# Editing a minibinder against Skp

The target is the outer membrane chaperone Skp (OmpH) from Leadbetterella byssophila.

Target sequence: MEAMKYLSLGFLLMLSIGAFAQQGPGRASVNASRTAATQDRITQIKIAKLTADMKLTKVQAQKFWPIYDAFDLQRREIRREIRSLSRNFSEDDDAFKKQERIQDLKQKELDLTKRYKADFLKVISEQQYGIMLVSEERFNQTLLETLKERNKD

Starting binder: MRLLEFYYEAHEDGSQTLELLFEDSDGNVFTRRFRAPGDDSPESKEKRENMFRLLLFLALNLDNPDFKFDFDFDDLEEIE

Modelled complex:
Amino acid sequence: MEAMKYLSLGFLLMLSIGAFAQQGPGRASVNASRTAATQDRITQIKIAKLTADMKLTKVQAQKFWPIYDAFDLQRREIRREIRSLSRNFSEDDDAFKKQERIQDLKQKELDLTKRYKADFLKVISEQQYGIMLVSEERFNQTLLETLKERNKD
Amino acid sequence: MRLLEFYYEAHEDGSQTLELLFEDSDGNVFTRRFRAPGDDSPESKEKRENMFRLLLFLALNLDNPDFKFDFDFDDLEEIE
């Protein structure tokens, strides 16, 4: 199965090669050198950590990761729009209308999550789904902590 | 010493291995290998968490021109 086509040219240049290289069976390994982009290395580690934490079989991983990639892409697009609305506030803006749009986007994110939960559960168990949520949160927390330590001088 | 690349793998039995390829100041290239066991003991879980933290550190810093690899490996089991 081919990777989904879904990115702008600029965004694709940052991500496409890494995603393609990571479609092998298992997806619980990382091979990184100084020439690989930092985002690609982080993505490989996320895939490997979640695969290991969830104890995905090779068959499960092959079916799971395309679904996860599609879900995460759409979720990131929604979250990016929310962040843009939150940062671009000005005195001329109607704050009430902006907040209404943010609420609509948050509802869209909830609806997206519900739809994809059903798709995930066709491939993984309820226990594995719960582990996915916890592992994803822990990954994000650890990444933020590591970034703060790198910038702390 | 300079880290050139790394390779990580989580195995089906739950164990994890990490290989680091180094170049020393004399230009010699060598490998160091580490393992975290896959069982559910608190010690093994700690080793796997330490390996995850190391992986993120390496991912964020490998292409940094000011990067100095100065990690304390005492929390990881080195293997041959």
């Amino acid at each position: 199965m081919e990777a989904m086509k879904y990115l702008s040219l600029g965004f694709l240049l940052m991500l496409s090669i890494g995603a393609f290289a990571q479609q092998g069976p298992g997806r619980a390994s990382v091979n990184a050198s100084r020439t690989a982009a930092t985002q690609d290395r982080i993505t490989q580690i996320k895939i490997a950590k979640l695969t290991a934490d969830m104890k995905l079989t090779k068959v499960q991983a092959q079916k799971f990761w395309p679904i996860y990639d599609a879900f995460d892409l759409q979720r990131r697009e929604i979250r990016r729009e929310i962040r843009s609305l939150s940062r671009n506030f000005s005195e001329d803006d109607d704050a009430f209308k902006k907040q209404e749009r943010i609420q609509d986007l948050k509802q869209k994110e909830l609806d997206l999550t519900k739809r994809y939960k059903a798709d995930f559960l066709k491939v993984i168990s309820e226990q594995q789904y719960g582990i996915m949520l916890v592992s994803e949160e822990r990954f994000n927390q650890t990444l933020l902590e590591t970034l703060k330590e790198r910038n702390k001088d | 010493m300079r880290l050139l690349e790394f390779y990580y793998e989580a195995h089906e039995d739950g164990s994890q291995t990490l290989e680091l390829l180094f170049e020393d100041s004399d230009g010699n290239v060598f490998t160091r290998r580490f393992r975290a066991p896959g069982d559910d003991s608190p010690e093994s879980k700690e080793k796997r968490e330490n390996m995850f933290r190391l992986l993120l550190f390496l991912a964020l810093n490998l292409d940094n021109p000011d990067f100095k690899f100065d990690f304390d490996f005492d929390d990881l089991e080195e293997i041959e």

All structures and binding changes here are computed predictions, unconfirmed by measurement.

## Design 1: E5F and A59D

Problem: The starting binder is the incumbent, or best so far. Its E5 rests on target S33, while A59 packs against target R41 and hydrogen-bonds to it through the backbone. Do E5F and A59D make it stickier?

Solution: No, it is predicted to be far less sticky, with no reliable pose. Aspartate may fit poorly at 59, but either edit could be responsible.

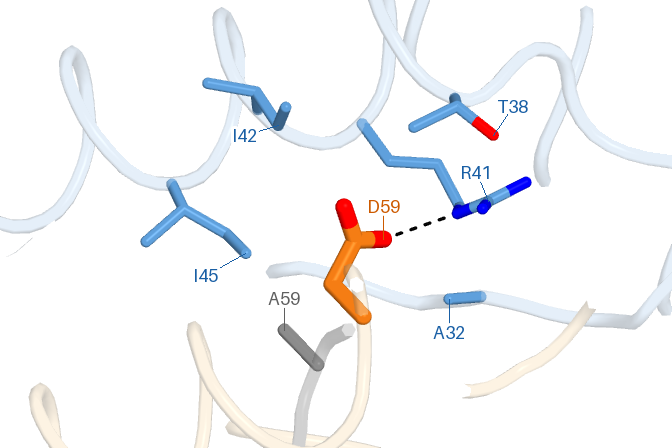
A59D near target T38, R41, I42 and I45, with the old side chain gray, the new one orange and target residues blue. The close-ups each come from a single predicted structure, whose polar contacts are dashed; the text counts only contacts that most of the models share.

## Design 2: F52E

Problem: F52, in the binder's helix, lies against target I45, K49, F139 and T142. How does F52E look for binding?

Solution: Poor; predicted binding deteriorates sharply, and no dependable pose emerges. Glutamate probably costs hydrophobic contact that nothing here replaces.

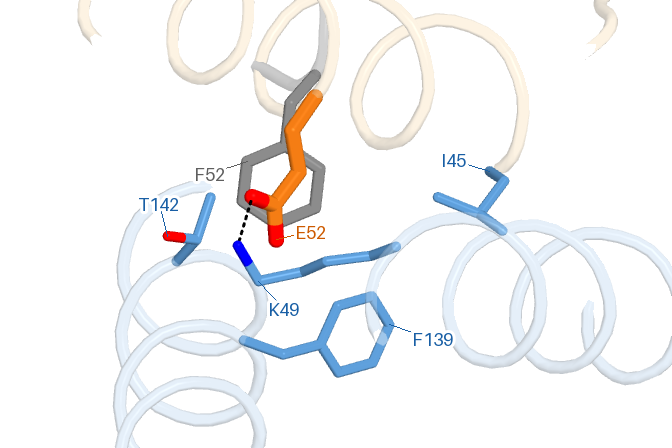
F52E beside target I45, K49, F139 and T142.

## Design 3: E49K and A59L

Problem: Binder E49 forms a salt bridge with target R138, and A59 meets target R41. Does the E49K/A59L variant bind more tightly than the incumbent?

Solution: No; computed binding is much weaker and the placement uncertain. Lysine could repel R138, or leucine could crowd the interface.

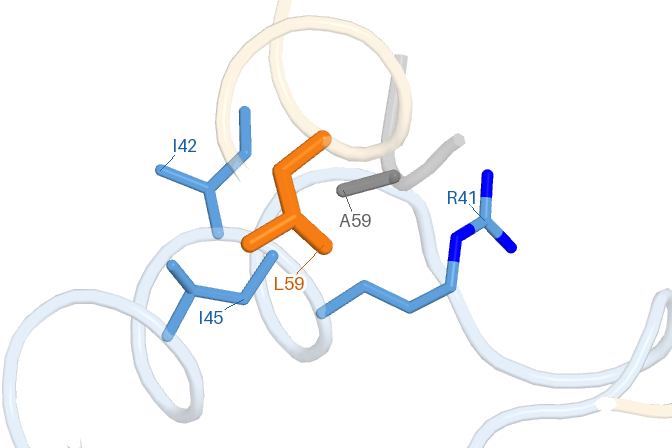
A59L laid onto the earlier pose, near target R41, I42 and I45.

## Design 4: R2Y

Problem: R2, on the binder's first strand, sits near the like-charged target R34. In what direction, if any, would R2Y move binding?

Solution: It is predicted to stay put, so the incumbent remains. Y2 finds no lasting contact, and the repulsion it removes was probably minor.

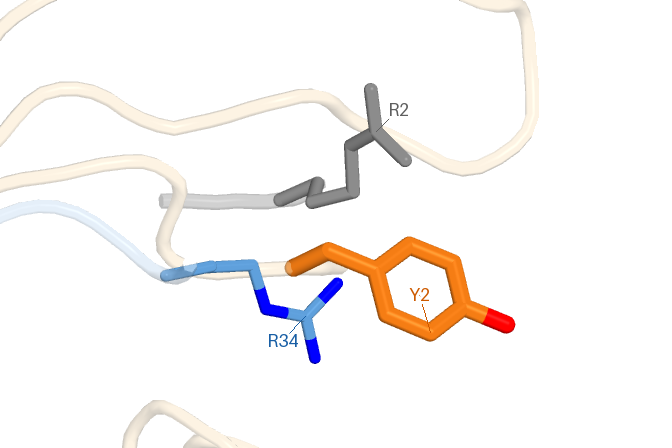
R2Y beside target R34.

## Design 5: F6L and Y8L

Problem: Binder F6 and Y8 make backbone hydrogen bonds with target A32 and V30, respectively. F6 packs on both residues, and Y8 on target V30 and A48. Would F6L with Y8L tighten or loosen the grip?

Solution: Loosen it, in the prediction. L6 has no stable partner and L8 only grazes target F11. The pair seems to unseat the strand, though neither edit is isolated.

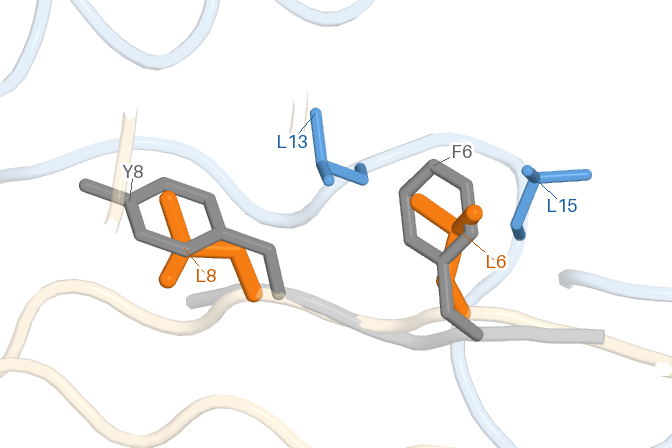
F6L and Y8L near target L13 and L15, with the old binder laid onto the new pose.

## Design 6: E5I

Problem: E5, on the binder's first strand, touches target S33. Classify E5I as affinity-enhancing, affinity-reducing or neutral.

Solution: Affinity-reducing, as modelled. I5 packs against target A32 and S33, but binder E49 loses its salt bridge to target R138. That distant loss may matter; the local contacts do not explain the decline.

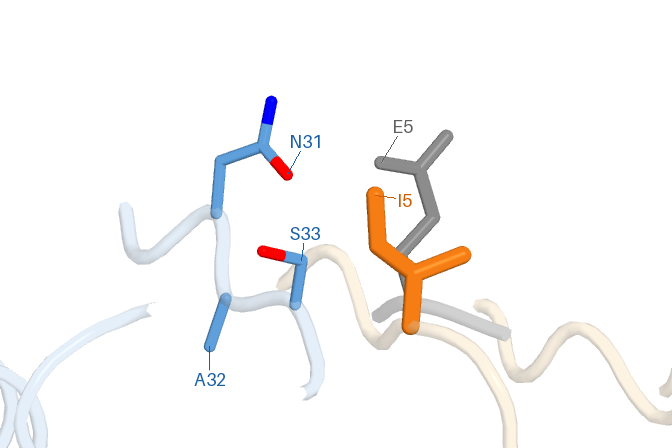
E5I beside target N31, A32 and S33.

## Design 7: Q16I

Problem: Q16, on the binder's second strand, just brushes target A52. Does Q16I make the binder stickier?

Solution: Yes, it is predicted to be stickier, and it becomes the incumbent. I16 packs against A52, whose methyl group likely suits a nonpolar neighbour. The pose shifts, bringing binder F6 onto target R41 and Y8 onto target I45.

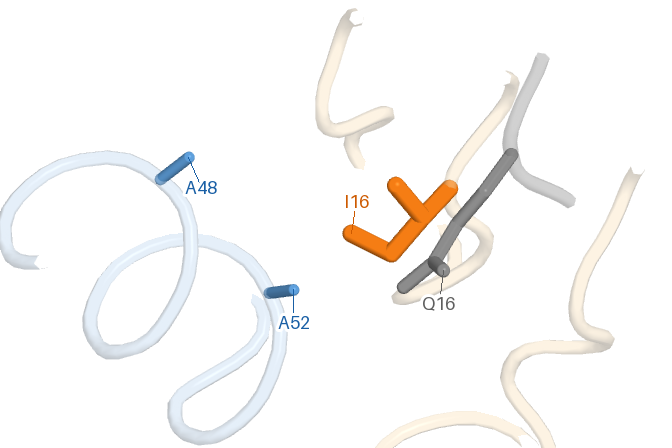
Q16I beside target A48 and A52.

## Design 8: G14Y and F52D

Problem: Binder G14, on the second strand, skims target A52 and K55, while F52 now covers target I45, A48 and K49. How do G14Y and F52D look for binding?

Solution: Unremarkable, with predicted binding unchanged; neither is kept. In a shifted pose, Y14 packs on target T51, A52 and K55 and hydrogen-bonds to the backbone of target K55 and L56. D52 forms a salt bridge with K49. These gains may offset the lost phenylalanine packing.

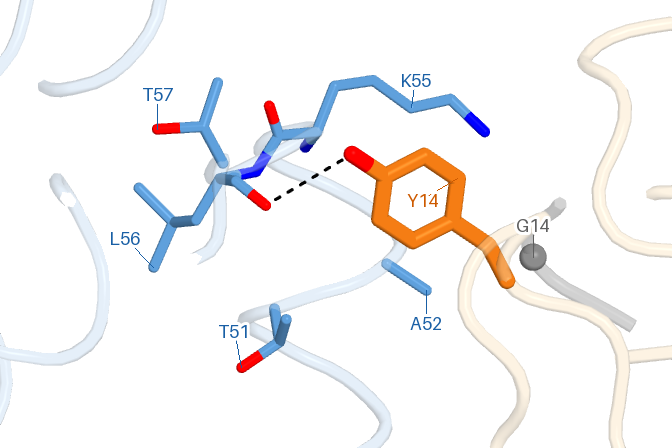
G14Y near target T51, A52, K55 and L56, with the old binder laid onto the new pose.

## Design 9: H11F

Problem: H11, on the binder's first strand, has no consistent target partner. Does the H11F variant bind more tightly than the incumbent?

Solution: No, computed binding is essentially unchanged, and the edit is dropped. The pose moves, but the phenylalanine also finds no partner, suggesting this position lies outside the interface.

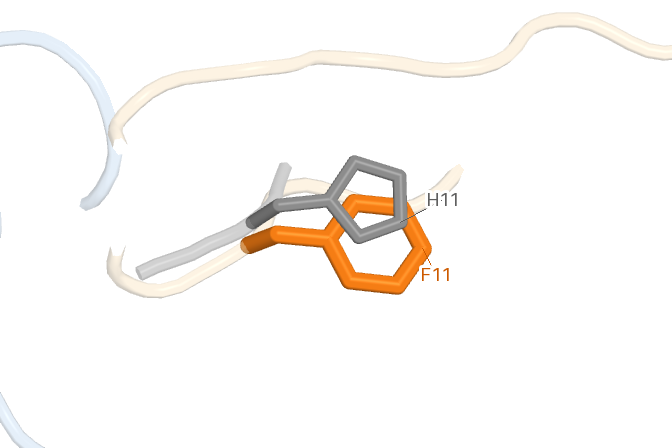
H11F, with no target residue close enough to draw.

## Design 10: E12Y and G38Q

Problem: In the binder's loops, E12 touches target T57 and hydrogen-bonds to the backbone of target K58, while G38's backbone bonds to target K55. Which way, if any, would E12Y with G38Q move binding?

Solution: Downward, by prediction. The pose shifts, Y12 lies against K58, and Q38 makes no lasting contact. Losing either hydrogen bond could account for the drop.

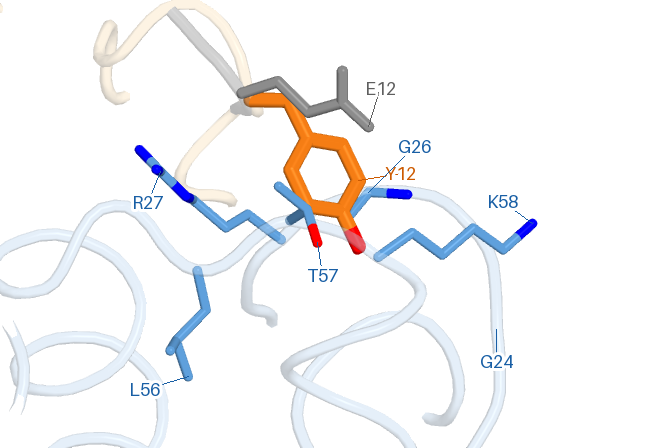
E12Y near target L56, T57 and K58, with the old binder laid onto the new pose.

## Design 11: E12F and L60F

Problem: Binder E12 contacts target T57 and K58. L60, at the end of the binder's helix, packs on target T146 and L147, and its backbone hydrogen-bonds to target R150. Would E12F with L60F tighten or loosen the grip?

Solution: It is expected to loosen greatly. In a shifted pose, F12 loses hold of the target. F60 adds target T38, I42 and L143 but gives up the R150 bond. Both edits remove polar contacts, so both may contribute.

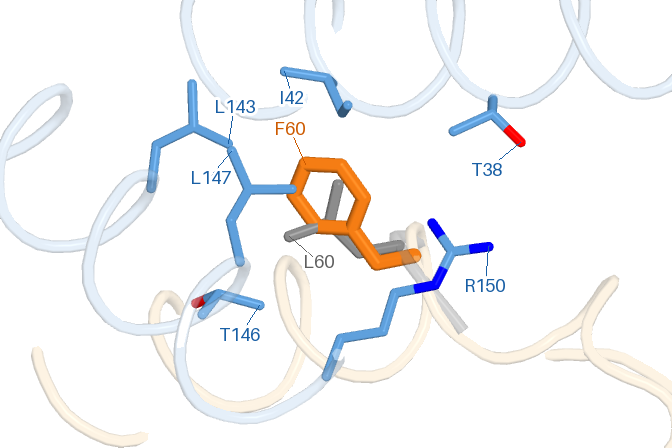
L60F among target T38, I42, L143, T146, L147 and R150, with the old binder laid onto the new pose.

## Design 12: L60Y

Problem: Binder L60 meets target T146, L147 and R150. Is L60Y alone affinity-enhancing, affinity-reducing or neutral?

Solution: It is predicted to be affinity-reducing. Y60 reaches the same residues as F60 and also loses the R150 hydrogen bond. A ring here may displace the helix end, so broader contact need not mean better fit.

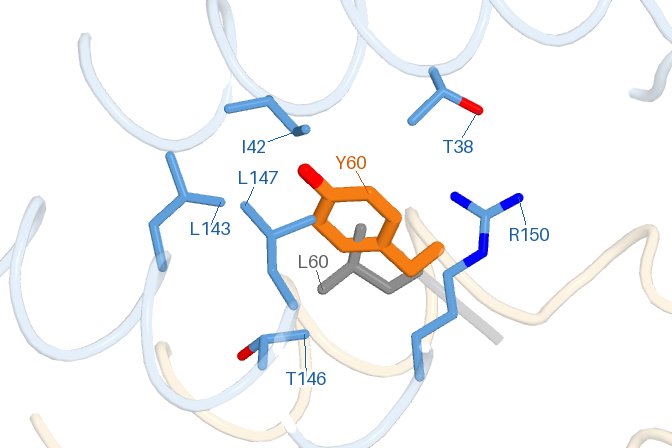
L60Y among target T38, I42, L143, T146, L147 and R150.

## Design 13: F52I

Problem: Binder F52 rests on target I45, A48 and K49. Does F52I make the binder stickier?

Solution: Yes, stickier in the model, and this is the new incumbent. I52 packs against target I45, K49 and F139, and the pose shifts so that binder L56 reaches target T146. A smaller side chain that stays hydrophobic may let the helix seat better.

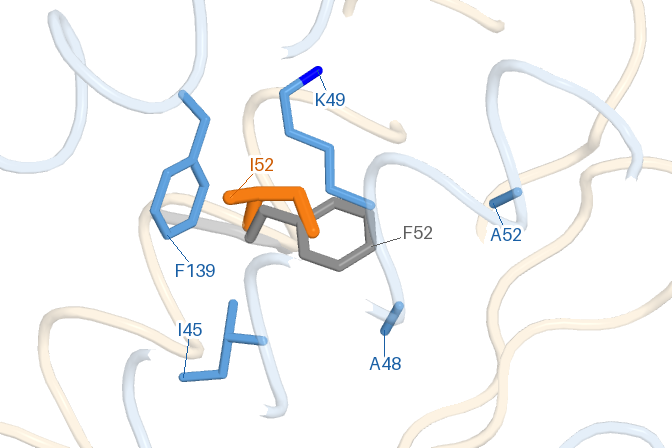
F52I beside target I45, A48, K49 and F139.

## Design 14: Y8N and F57K

Problem: Binder Y8 packs on target Q44, I45 and A48 and hydrogen-bonds to I45's backbone. F57, in the binder's helix, grazes target T146. How do Y8N and F57K look for binding?

Solution: Promising: predicted binding improves, and both join the incumbent. N8 keeps only I45, while K57 packs on T146 and forms a salt bridge with target E149. Binder E5 gains a salt bridge to target R41, and F6 packs on R41 and I45. The new charge pairs may help, but credit cannot be divided between the edits.

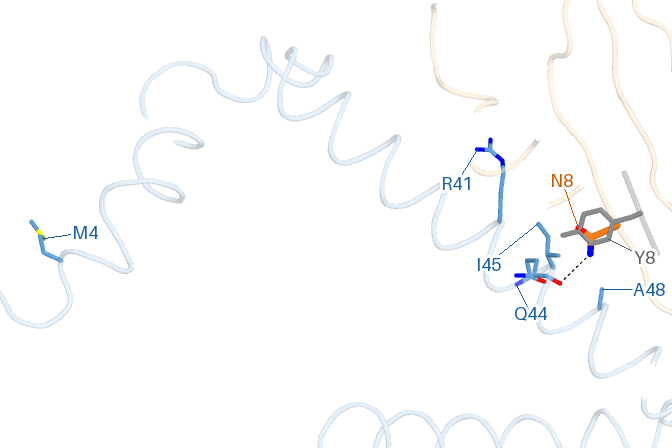
Y8N near target R41, Q44, I45 and A48.

## Design 15: A59G

Problem: A59, in the binder's helix, now lightly touches target T38, R41, I42 and I45. Does the A59G variant bind more tightly than the incumbent?

Solution: No; predicted binding is far weaker and the pose different. G59 only brushes I45. Alanine probably fills a small space and steadies the helix, consistent with the earlier declines involving aspartate and leucine.

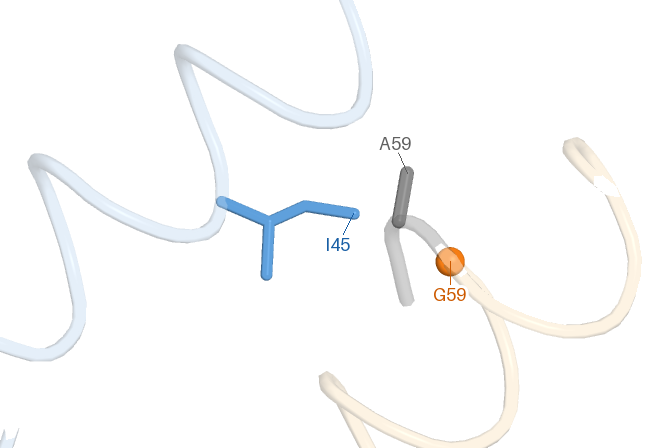
A59G near target I45, with the old binder laid onto the new pose.

## Design 16: N8F

Problem: N8, on the binder's first strand, touches target I45. In what direction, if any, would N8F move binding?

Solution: No clear direction is predicted, so N8 stays. F8 covers target Q44, I45 and A48, but binder F6 leaves I45 and binder L62 leaves target R41. The gains and losses may cancel.

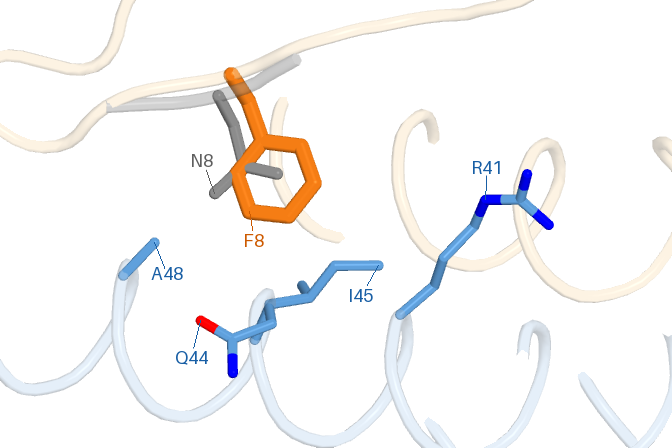
N8F beside target R41, Q44, I45 and A48.

## Design 17: L55R

Problem: L55, in the binder's helix, packs against target I45. Would L55R tighten or loosen the grip?

Solution: Loosen it greatly, as computed. R55 still touches I45, but the pose shifts, separating binder E12, I16 and D40 from target T57, A52 and K55, respectively. This hydrophobic spot likely resists a polar side chain.

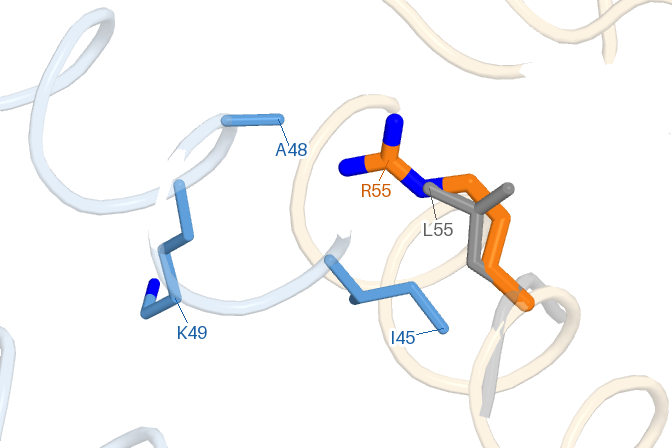
L55R beside target I45, A48 and K49.

## Design 18: R53E

Problem: R53, in the binder's helix, lies close to the like-charged target R138. Classify R53E as affinity-enhancing, affinity-reducing or neutral.

Solution: Neutral in the prediction, and not adopted. E53 rests on target T142 without bridging to R138, suggesting that charge here matters little.

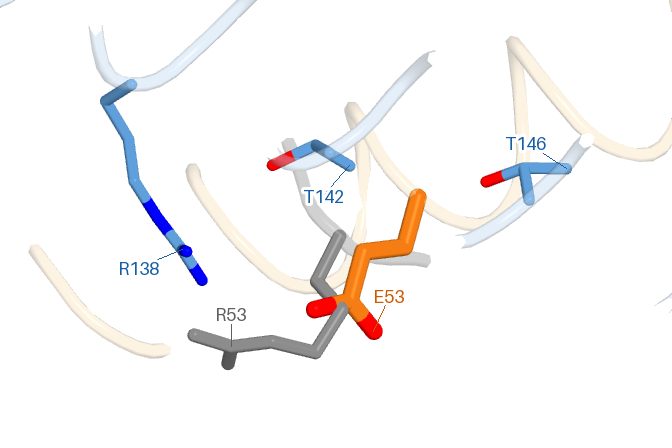
R53E near target R138, T142 and T146.

## Design 19: L55Q

Problem: Binder L55 makes a nonpolar contact with target I45. Does L55Q make the binder stickier?

Solution: No, it is predicted to be much less sticky, with no trustworthy pose. Glutamine is uncharged, so lost hydrophobicity is the likely problem it shares with arginine.

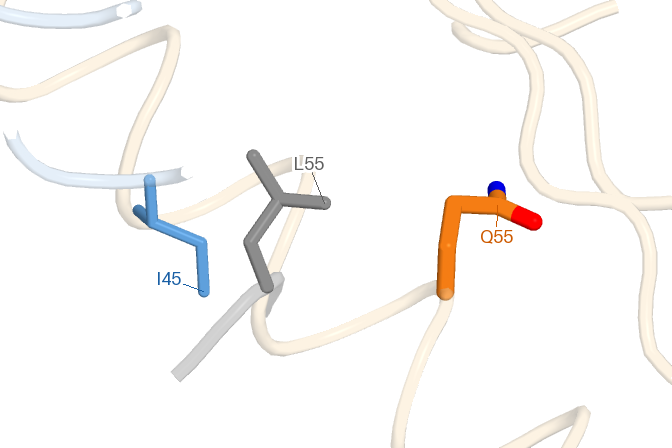
L55Q laid onto the earlier pose, beside target I45.

## What this target wants from a binder

Design 14 is the overall best, carrying Y8N, Q16I, F52I and F57K. Its interface is confidently modelled, and it is predicted to bind far better than the starting binder.

Final binder: MRLLEFYNEAHEDGSITLELLFEDSDGNVFTRRFRAPGDDSPESKEKRENMIRLLLKLALNLDNPDFKFDFDFDDLEEIE

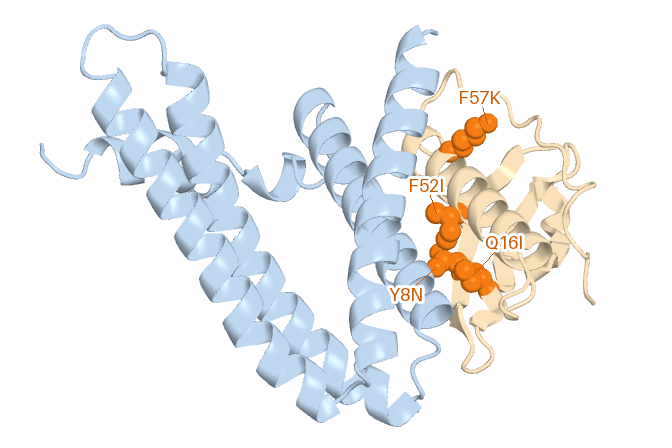
The final complex, with the target pale blue, the binder pale orange and the changed side chains as orange spheres.

The predictions favor aliphatic side chains along the binder's helix. I52, L55 and L56 gather around target I45, with I52 and L56 also reaching target F139, while L60 meets target T146, L147 and R150. Position 59 does best as alanine. On the strands, F6 covers target R41 and I45, and A10 and I16 pack against target A52. Position 8 accepts either asparagine or phenylalanine.

Around this core, the favored design pairs opposite charges: binder E5 and D63 with target R41, D40 with target K55, E49 with target K49 and R138, R48 with target D53, and K57 with target E149. Binder E12 hydrogen-bonds to the backbone of target K58. Most of these contacts were not tested individually.

The predictions argue against polar residues at binder position 55, glycine at 59, aromatic rings at 60, and isoleucine at 5 in the starting binder. An acid at 52 is risky, having broken even only alongside G14Y. Rings at 12 and larger residues at 59 are also suspect, though they appeared only in paired edits. The edits tried at 2, 11 and 53 offer no predicted gain.